User: What chemical problem does a binder face on this thiol-disulfide isomerase or thioredoxin from Streptosporangiales?

Advisor: Its surface mixes charged and nonpolar side chains. Covering nonpolar groups is generally favorable, but covering a charge strips away its water, a cost the binder must repay with a well-placed partner. Every structure and binding outcome here is a prediction, and none comes from measurement.

User: The binder is a nanobody, and both chains are numbered sequentially rather than by an antibody scheme.

The target is: MTGPTIDEIGGPRGERATLVLFSTAFCAPCRATRRVLNEVAAIVSGVAVVEVDAESRLDLVRGLDVTSTPTVLVLDGAGAIVKRASGQPRKIDVIAALGAV

The starting binder is: QVQLQESGGGLVQPGGSLRLSCAASGSISSFGTVGWYRQDPGKGRELVALILSDGRTLYAGSVKGRFTISRDNAKNTVYLEMSSLKPEDTAVYYCNAEDEDVYGPDGEFWGQGTQVTVSS

In silico complex, binder last:
Amino acid sequence: MTGPTIDEIGGPRGERATLVLFSTAFCAPCRATRRVLNEVAAIVSGVAVVEVDAESRLDLVRGLDVTSTPTVLVLDGAGAIVKRASGQPRKIDVIAALGAV
Amino acid sequence: QVQLQESGGGLVQPGGSLRLSCAASGSISSFGTVGWYRQDPGKGRELVALILSDGRTLYAGSVKGRFTISRDNAKNTVYLEMSSLKPEDTAVYYCNAEDEDVYGPDGEFWGQGTQVTVSS
Repeated sequence: MTGPTIDEIGGPRGERATLVLFSTAFCAPCRATRRVLNEVAAIVSGVAVVEVDAESRLDLVRGLDVTSTPTVLVLDGAGAIVKRASGQPRKIDVIAALGAV
Repeated sequence: QVQLQESGGGLVQPGGSLRLSCAASGSISSFGTVGWYRQDPGKGRELVALILSDGRTLYAGSVKGRFTISRDNAKNTVYLEMSSLKPEDTAVYYCNAEDEDVYGPDGEFWGQGTQVTVSS
């Protein structure tokens, strides 16, 4: 199901890119992923981080086919999904994804 | 197995310069991203600079133009050259390295830290 639009994800958008993190409570890999995304966004200008509680937003989980947490979506400046990663990413992988937008 | 040792910290006046070194011991030459972090008393560590395995460098906005990260692969050493230092640069500076081949926290290493103090 390719239901809800990416616009249904609240929070700020980055002029260059937006990193969307799907997470749950009591998830150590999710906490580690949040740290990595925030660190990279602090260095790469024009990047916002938005966290979605997967348990509160089952509509987005189903509509965007999120199958595990953490999951990171990379949105370009127009809000289109250009990359998706499941599991905790490394800093170099996040930076490489941002270079593609 | 991989051990990181920082050096080069000290007390300096505002406007001064320091060069921090982070030396890696061991035979591992496959680690990828190396970074410098700093931590003020009572605050979390903030990322200051990164050097990627492909040689690209990234800097926090607060230090861009004043700090330069570089890497000497022959010596397994990463440097942070700091110039135009300000009192707000006072912190313990930590070196951090990621193993290119090991996913997750087991592939991340930290040094013990070196104190930089910029007195006004």

Would L58Q, in the binder's CDR2 loop, strengthen its predicted grip?

Advisor: The starting binder, our parent sequence until a mutant beats it, has no reliable placement on the target, so Leu58 has no known partners. No, the predicted grip weakens. The mutant also lacks a trustworthy pose, so contacts cannot explain the cost of this polar amide.

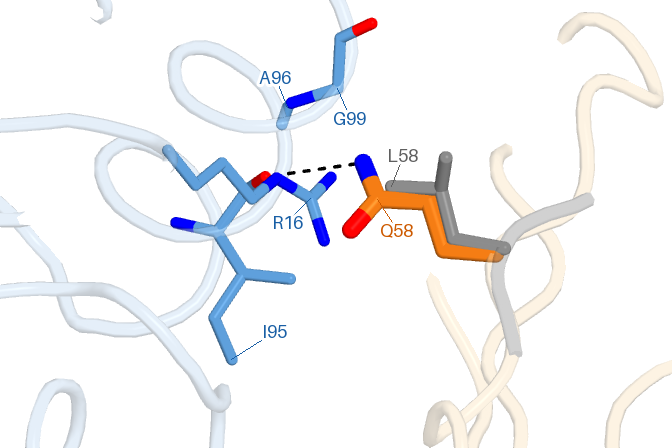
L58Q near target Arg16, Ile95, Ala96 and Gly99, with the old binder laid onto the new pose, the old side chain gray, the new one orange and target residues blue. Only one of the repeated predictions is pictured each time, with dashes for its possible hydrogen bonds; the text goes by what most predictions agree on, which may be fewer bonds.

User: Is Y59D, next door, an improvement on the parent sequence?

Advisor: Tyr59 has no assignable contacts either. No, the two are predicted to be roughly equal. Swapping the ring for a small acid leaves the placement unresolved, and Tyr59 stays.

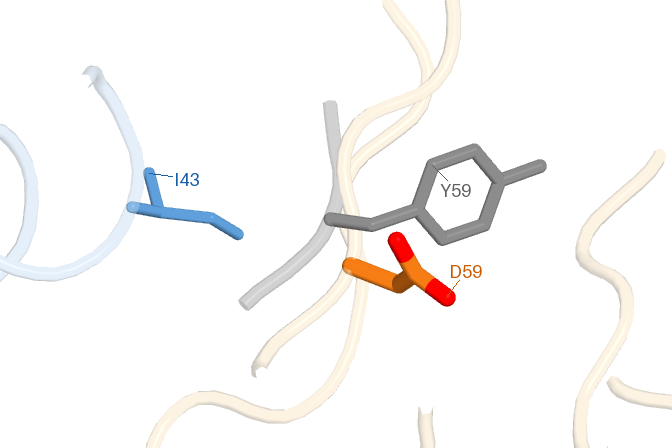
Y59D with target Ile43.

User: Is the L52Q mutant predicted to bind more tightly or more loosely?

Advisor: What Leu52 touches from CDR2 is uncertain. The mutant is modelled to bind more loosely. Losing nonpolar surface may matter, but there is no dependable complex to show it.

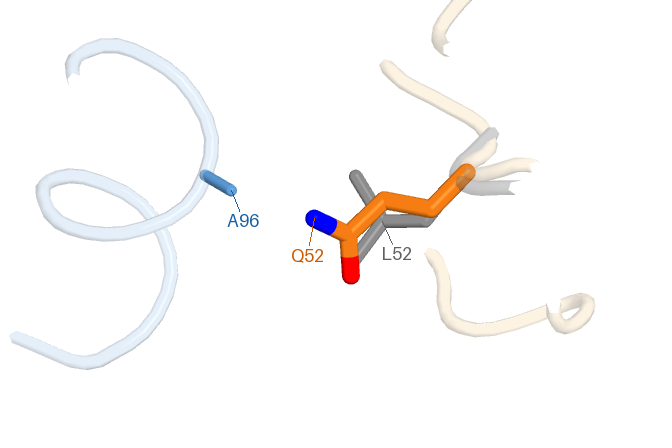
L52Q near target Ala96, with the old binder laid onto the new pose.

User: Is Y59R together with N96A expected to bind more tightly than the parent sequence?

Advisor: Neither Tyr59 in CDR2 nor Asn96 in CDR3 has established partners. No, the prediction is less tightly. The pose remains uncertain, and the loss cannot be assigned to either mutation alone.

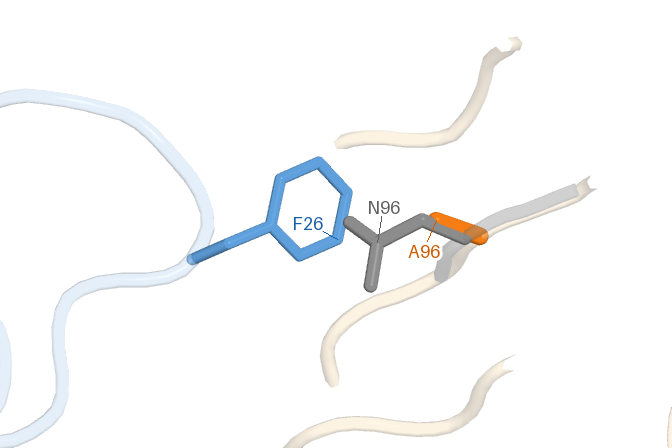
N96A near target Phe26, with the old binder laid onto the new pose.

User: How would E98Y change the interaction?

Advisor: Glu98 is a CDR3 acid with no defined contacts in this parent. The mutation is expected to weaken binding. It trades a negative charge for a bulky ring, with no credible pose to show which matters.

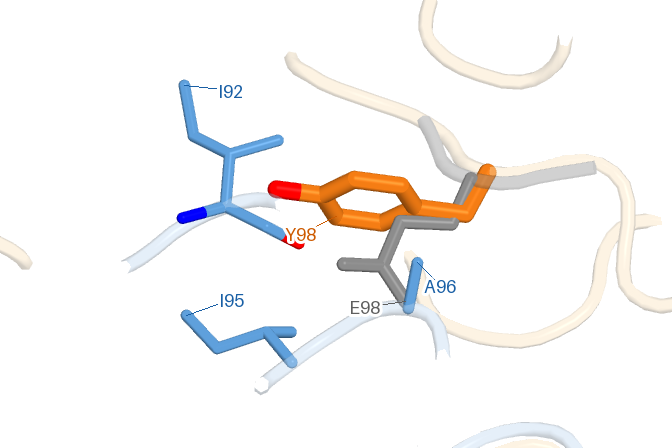
E98Y near target Ile92, Ile95 and Ala96, with the old binder laid onto the new pose.

User: Would T33D, in CDR1, strengthen the modelled grip?

Advisor: Thr33 cannot be placed against the target. No, the computed grip is weaker. Aspartate is harder to bury than threonine, though the unsettled pose leaves that explanation a guess.

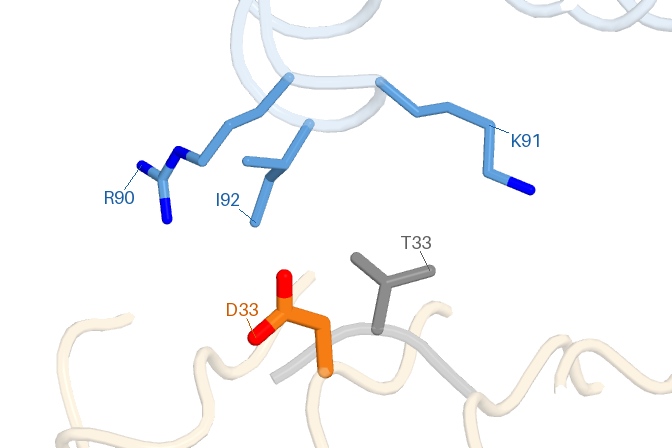
T33D with target Arg90, Lys91 and Ile92.

User: Is Y103K an improvement?

Advisor: Tyr103, in CDR3, has no known partner. No, it is a predicted step backward. The flexible, positively charged lysine brings no reliable docking, so the reason is unclear.

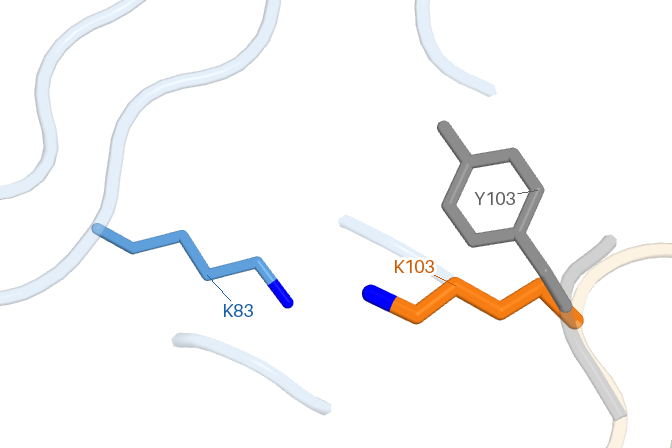
Y103K near target Lys83, with the old binder laid onto the new pose.

User: Does G104D make computed binding tighter or looser?

Advisor: Gly104, also in CDR3, has no established contacts. Binding is predicted to be looser. Glycine permits backbone shapes that other residues resist, which may be relevant, but the complex remains undefined.

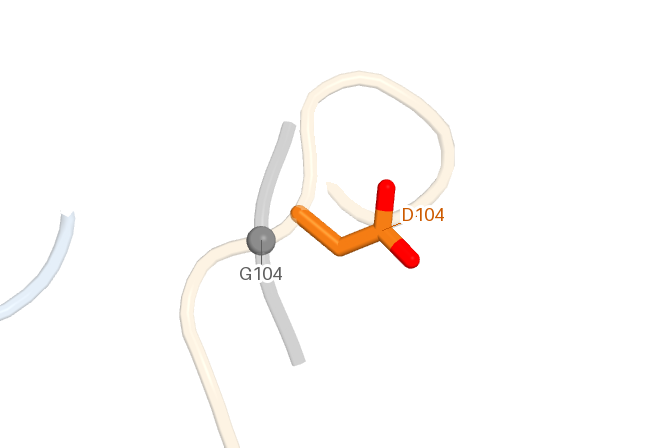
G104D, with the old binder laid onto the new pose and no target residue close enough to draw.

User: Is the E98D mutant predicted to bind more tightly?

Advisor: Glu98 is still without a defined partner. No, less tightly in the model, and again without a firm pose. Aspartate keeps the charge but is shorter, so this result and E98Y suggest that reach may matter along with charge.

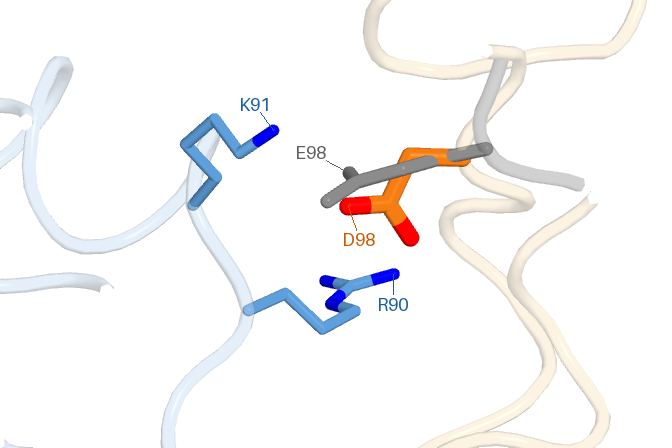
E98D with target Arg90 and Lys91.

User: How would L50R affect the interaction?

Advisor: Leu50 lies in CDR2, with its contacts unresolved. The mutation is predicted to weaken binding. No convincing placement shows what the long, charged side chain meets.

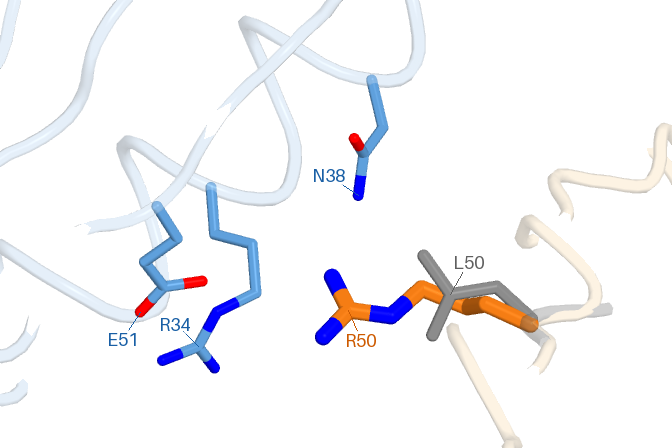
L50R near target Arg34, Asn38 and Glu51, with the old binder laid onto the new pose.

User: Would L50V strengthen the predicted grip?

Advisor: It replaces the same unplaced leucine. No, the modelled grip weakens, and the pose stays uncertain. Valine is nonpolar too, so that property alone seems insufficient.

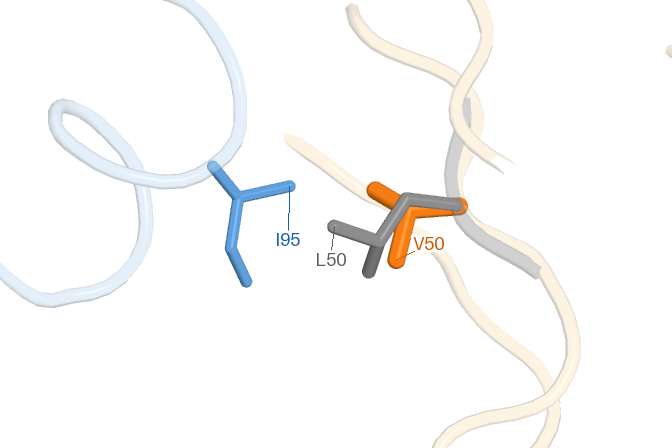
L50V near target Ile95, with the old binder laid onto the new pose.

User: Is L50F an improvement on the parent sequence?

Advisor: Leu50 again has no contacts to compare. No, the prediction is a step backward, with no reliable pose. Charged, smaller and aromatic replacements all lose, hinting that leucine's particular shape suits this position. The starting binder remains the parent sequence.

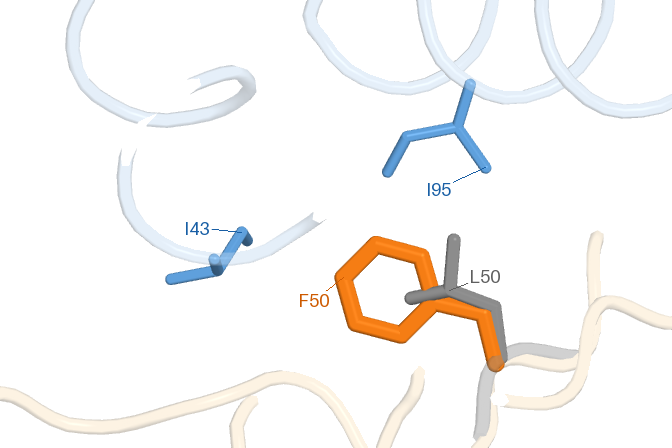
L50F near target Ile43 and Ile95, with the old binder laid onto the new pose.

User: Is the Y103R mutant expected to bind more tightly or more loosely?

Advisor: Tyr103 has no assignable contacts in the parent. The mutant is predicted to bind more tightly, and it becomes the parent sequence. There is now a credible pose, in which Arg103 forms a salt bridge with target Asp93 while lying close to the like-charged target Arg90.

Lysine loses at this position, so positive charge alone is unlikely to be the reason. Arginine's flat guanidinium group reaches farther, can donate paired hydrogen bonds to a carboxylate, and often tolerates another arginine alongside it.

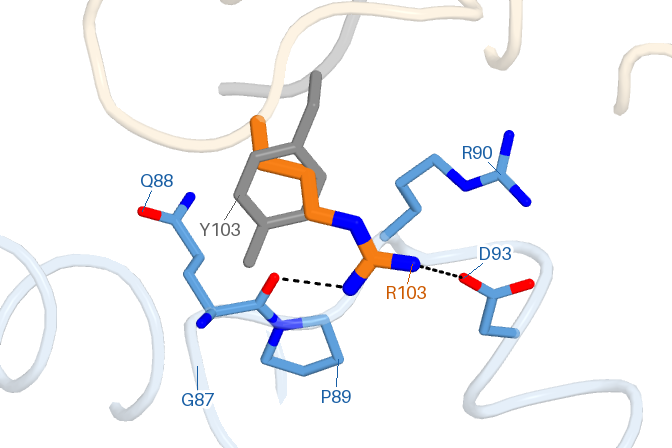
Y103R with target Gly87, Gln88, Pro89, Arg90 and Asp93.

User: Is E98W combined with R103M predicted to bind more tightly than this parent?

Advisor: Binder Glu98 lies against target Lys91, making a salt bridge with it and a hydrogen bond to its backbone. Arg103 pairs with target Asp93, near Arg90. No, predicted binding is far weaker, and the pose is no longer reliable. Neither tryptophan nor methionine can form a salt bridge, a plausible cause, though their separate effects are unknown.

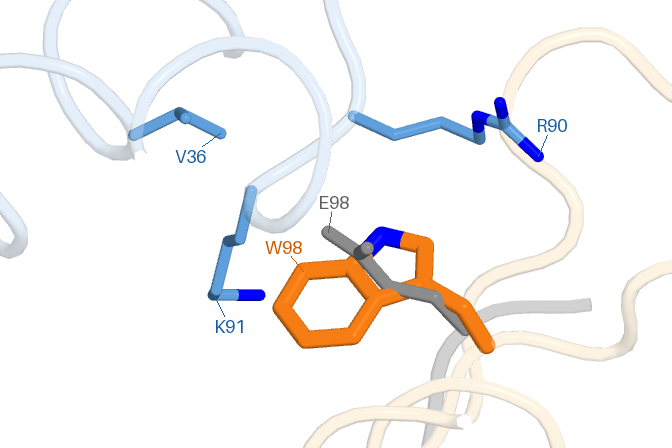
E98W near target Val36, Arg90 and Lys91, with the mutant laid onto the parent's pose.

User: How would L58V change the interaction?

Advisor: Binder Leu58 rests against target Ile43 and Ile95, both in helices. The mutation is predicted to weaken binding greatly, leaving no dependable pose. Valine may be too short to span this nonpolar patch. The earlier loss with polar glutamine, on a different parent, also fits a need for nonpolar bulk.

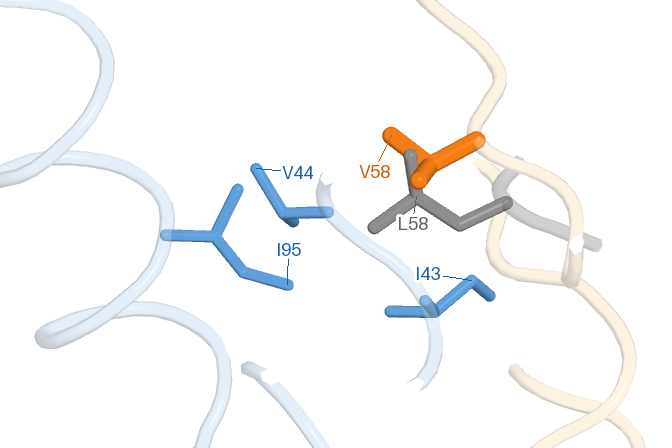
L58V with target Ile43, Val44 and Ile95.

User: Would L50G with G104H strengthen the modelled grip?

Advisor: Binder Leu50 leans on target Lys91, and Gly104 just grazes target Gln88. No, the computed grip is much weaker, and the placement becomes uncertain. Removing leucine could leave a gap, while histidine could crowd or reshape CDR3. Other substitutions at each position also lose, so either or both may be responsible.

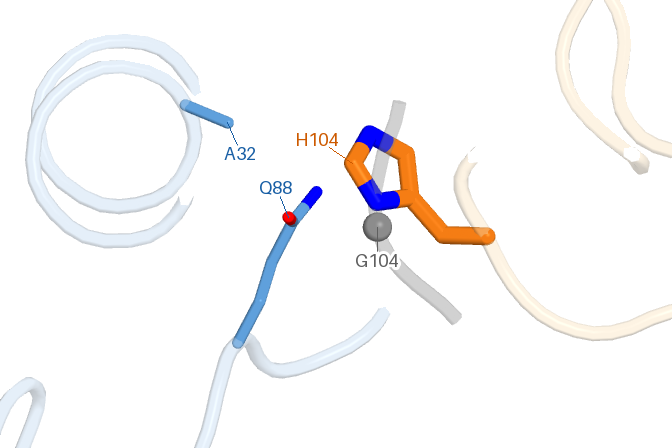
G104H near target Ala32 and Gln88, with the mutant laid onto the parent's pose.

User: Is N96E an improvement on the parent sequence?

Advisor: Binder Asn96 only brushes target Lys91. Yes, it is a predicted improvement and is carried forward. Glu96 forms a salt bridge with Lys91, and the binder's framework Tyr37 gains a hydrogen bond to the same residue. The longer, charged side chain probably helps repay the cost of taking that lysine out of water.

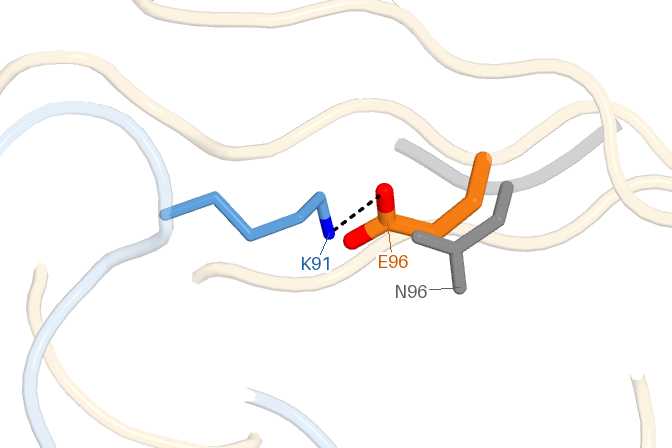
N96E with target Lys91.

User: Does L58F make predicted binding tighter or looser?

Advisor: Leu58 still sits against target Ile43 and Ile95. Binding is expected to be tighter, and the mutation joins the parent sequence. Phe58 keeps both contacts and also reaches target Val44. Its broad ring likely covers more of the nonpolar patch, consistent with the losses from short valine and polar glutamine.

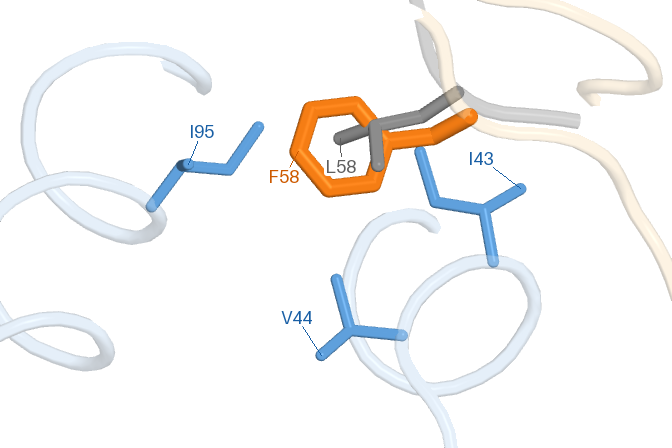
L58F with target Ile43, Val44 and Ile95.

User: Is G32A together with L52I expected to bind more tightly?

Advisor: Gly32, in CDR1, makes only glancing contact with target Ile92, and Leu52 lies against target Ile95. Yes, the prediction is more tightly, and both are kept. Ala32 now nestles against Ile92, while Ile52 touches both Ile92 and Ile95. Binder Asp99 gains a backbone hydrogen bond with target Arg90, and Glu98 loses its hydrogen bond to the Lys91 backbone. Closer packing around Ile92 may explain the gain, but neither mutation can be credited separately.

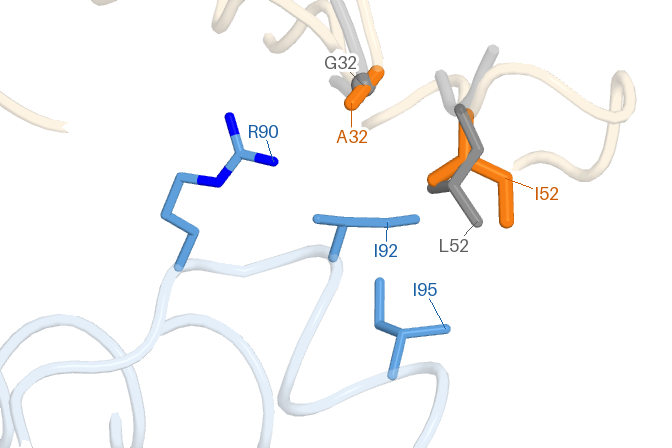
L52I and G32A with target Arg90, Ile92 and Ile95.

User: Which design is best overall?

Advisor: The one carrying G32A, L52I, L58F, N96E and Y103R. It is predicted to bind far better than the starting binder, with a confidently modelled interface.

Its sequence is: QVQLQESGGGLVQPGGSLRLSCAASGSISSFATVGWYRQDPGKGRELVALIISDGRTFYAGSVKGRFTISRDNAKNTVYLEMSSLKPEDTAVYYCEAEDEDVRGPDGEFWGQGTQVTVSS

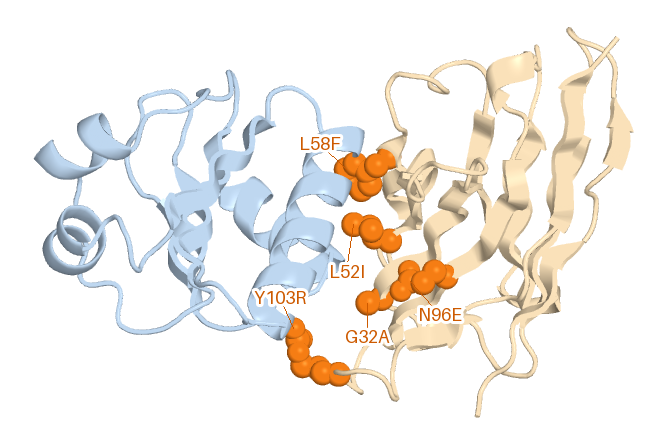
The whole final complex, with the target pale blue, the binder pale orange and side chains that differ from the start as orange spheres.

User: What does this target want from a binder?

Advisor: The predictions favor close nonpolar packing beside carefully placed charges. Target Ile43, Val44 and Ile95 suit a large nonpolar side chain such as binder Phe58. Target Ile92 is covered by binder Ala32, Thr33 and Ile52, with Ile52 also reaching Ile95. Binder Leu47 and Leu50 lie against target Ile43 and Lys91, and leucine is preferred over every alternative tried at position 50.

Target Lys91 favors acids with enough reach. Binder Glu96 and Glu98 both pair with it, while Tyr37 hydrogen-bonds to it and to target Glu39. Target Asp93 favors arginine at binder position 103, despite the nearby target Arg90, which also makes backbone hydrogen bonds with binder Asp99 and Glu100.

The predictions argue against glutamine at binder positions 52 and 58, valine at 58, aspartate at 33, lysine at 103, and replacing Glu98 or Gly104, although much of that evidence comes from uncertain poses. Overall, they favor matching each side chain's length and shape to its partner, since charge or greasiness alone appears insufficient.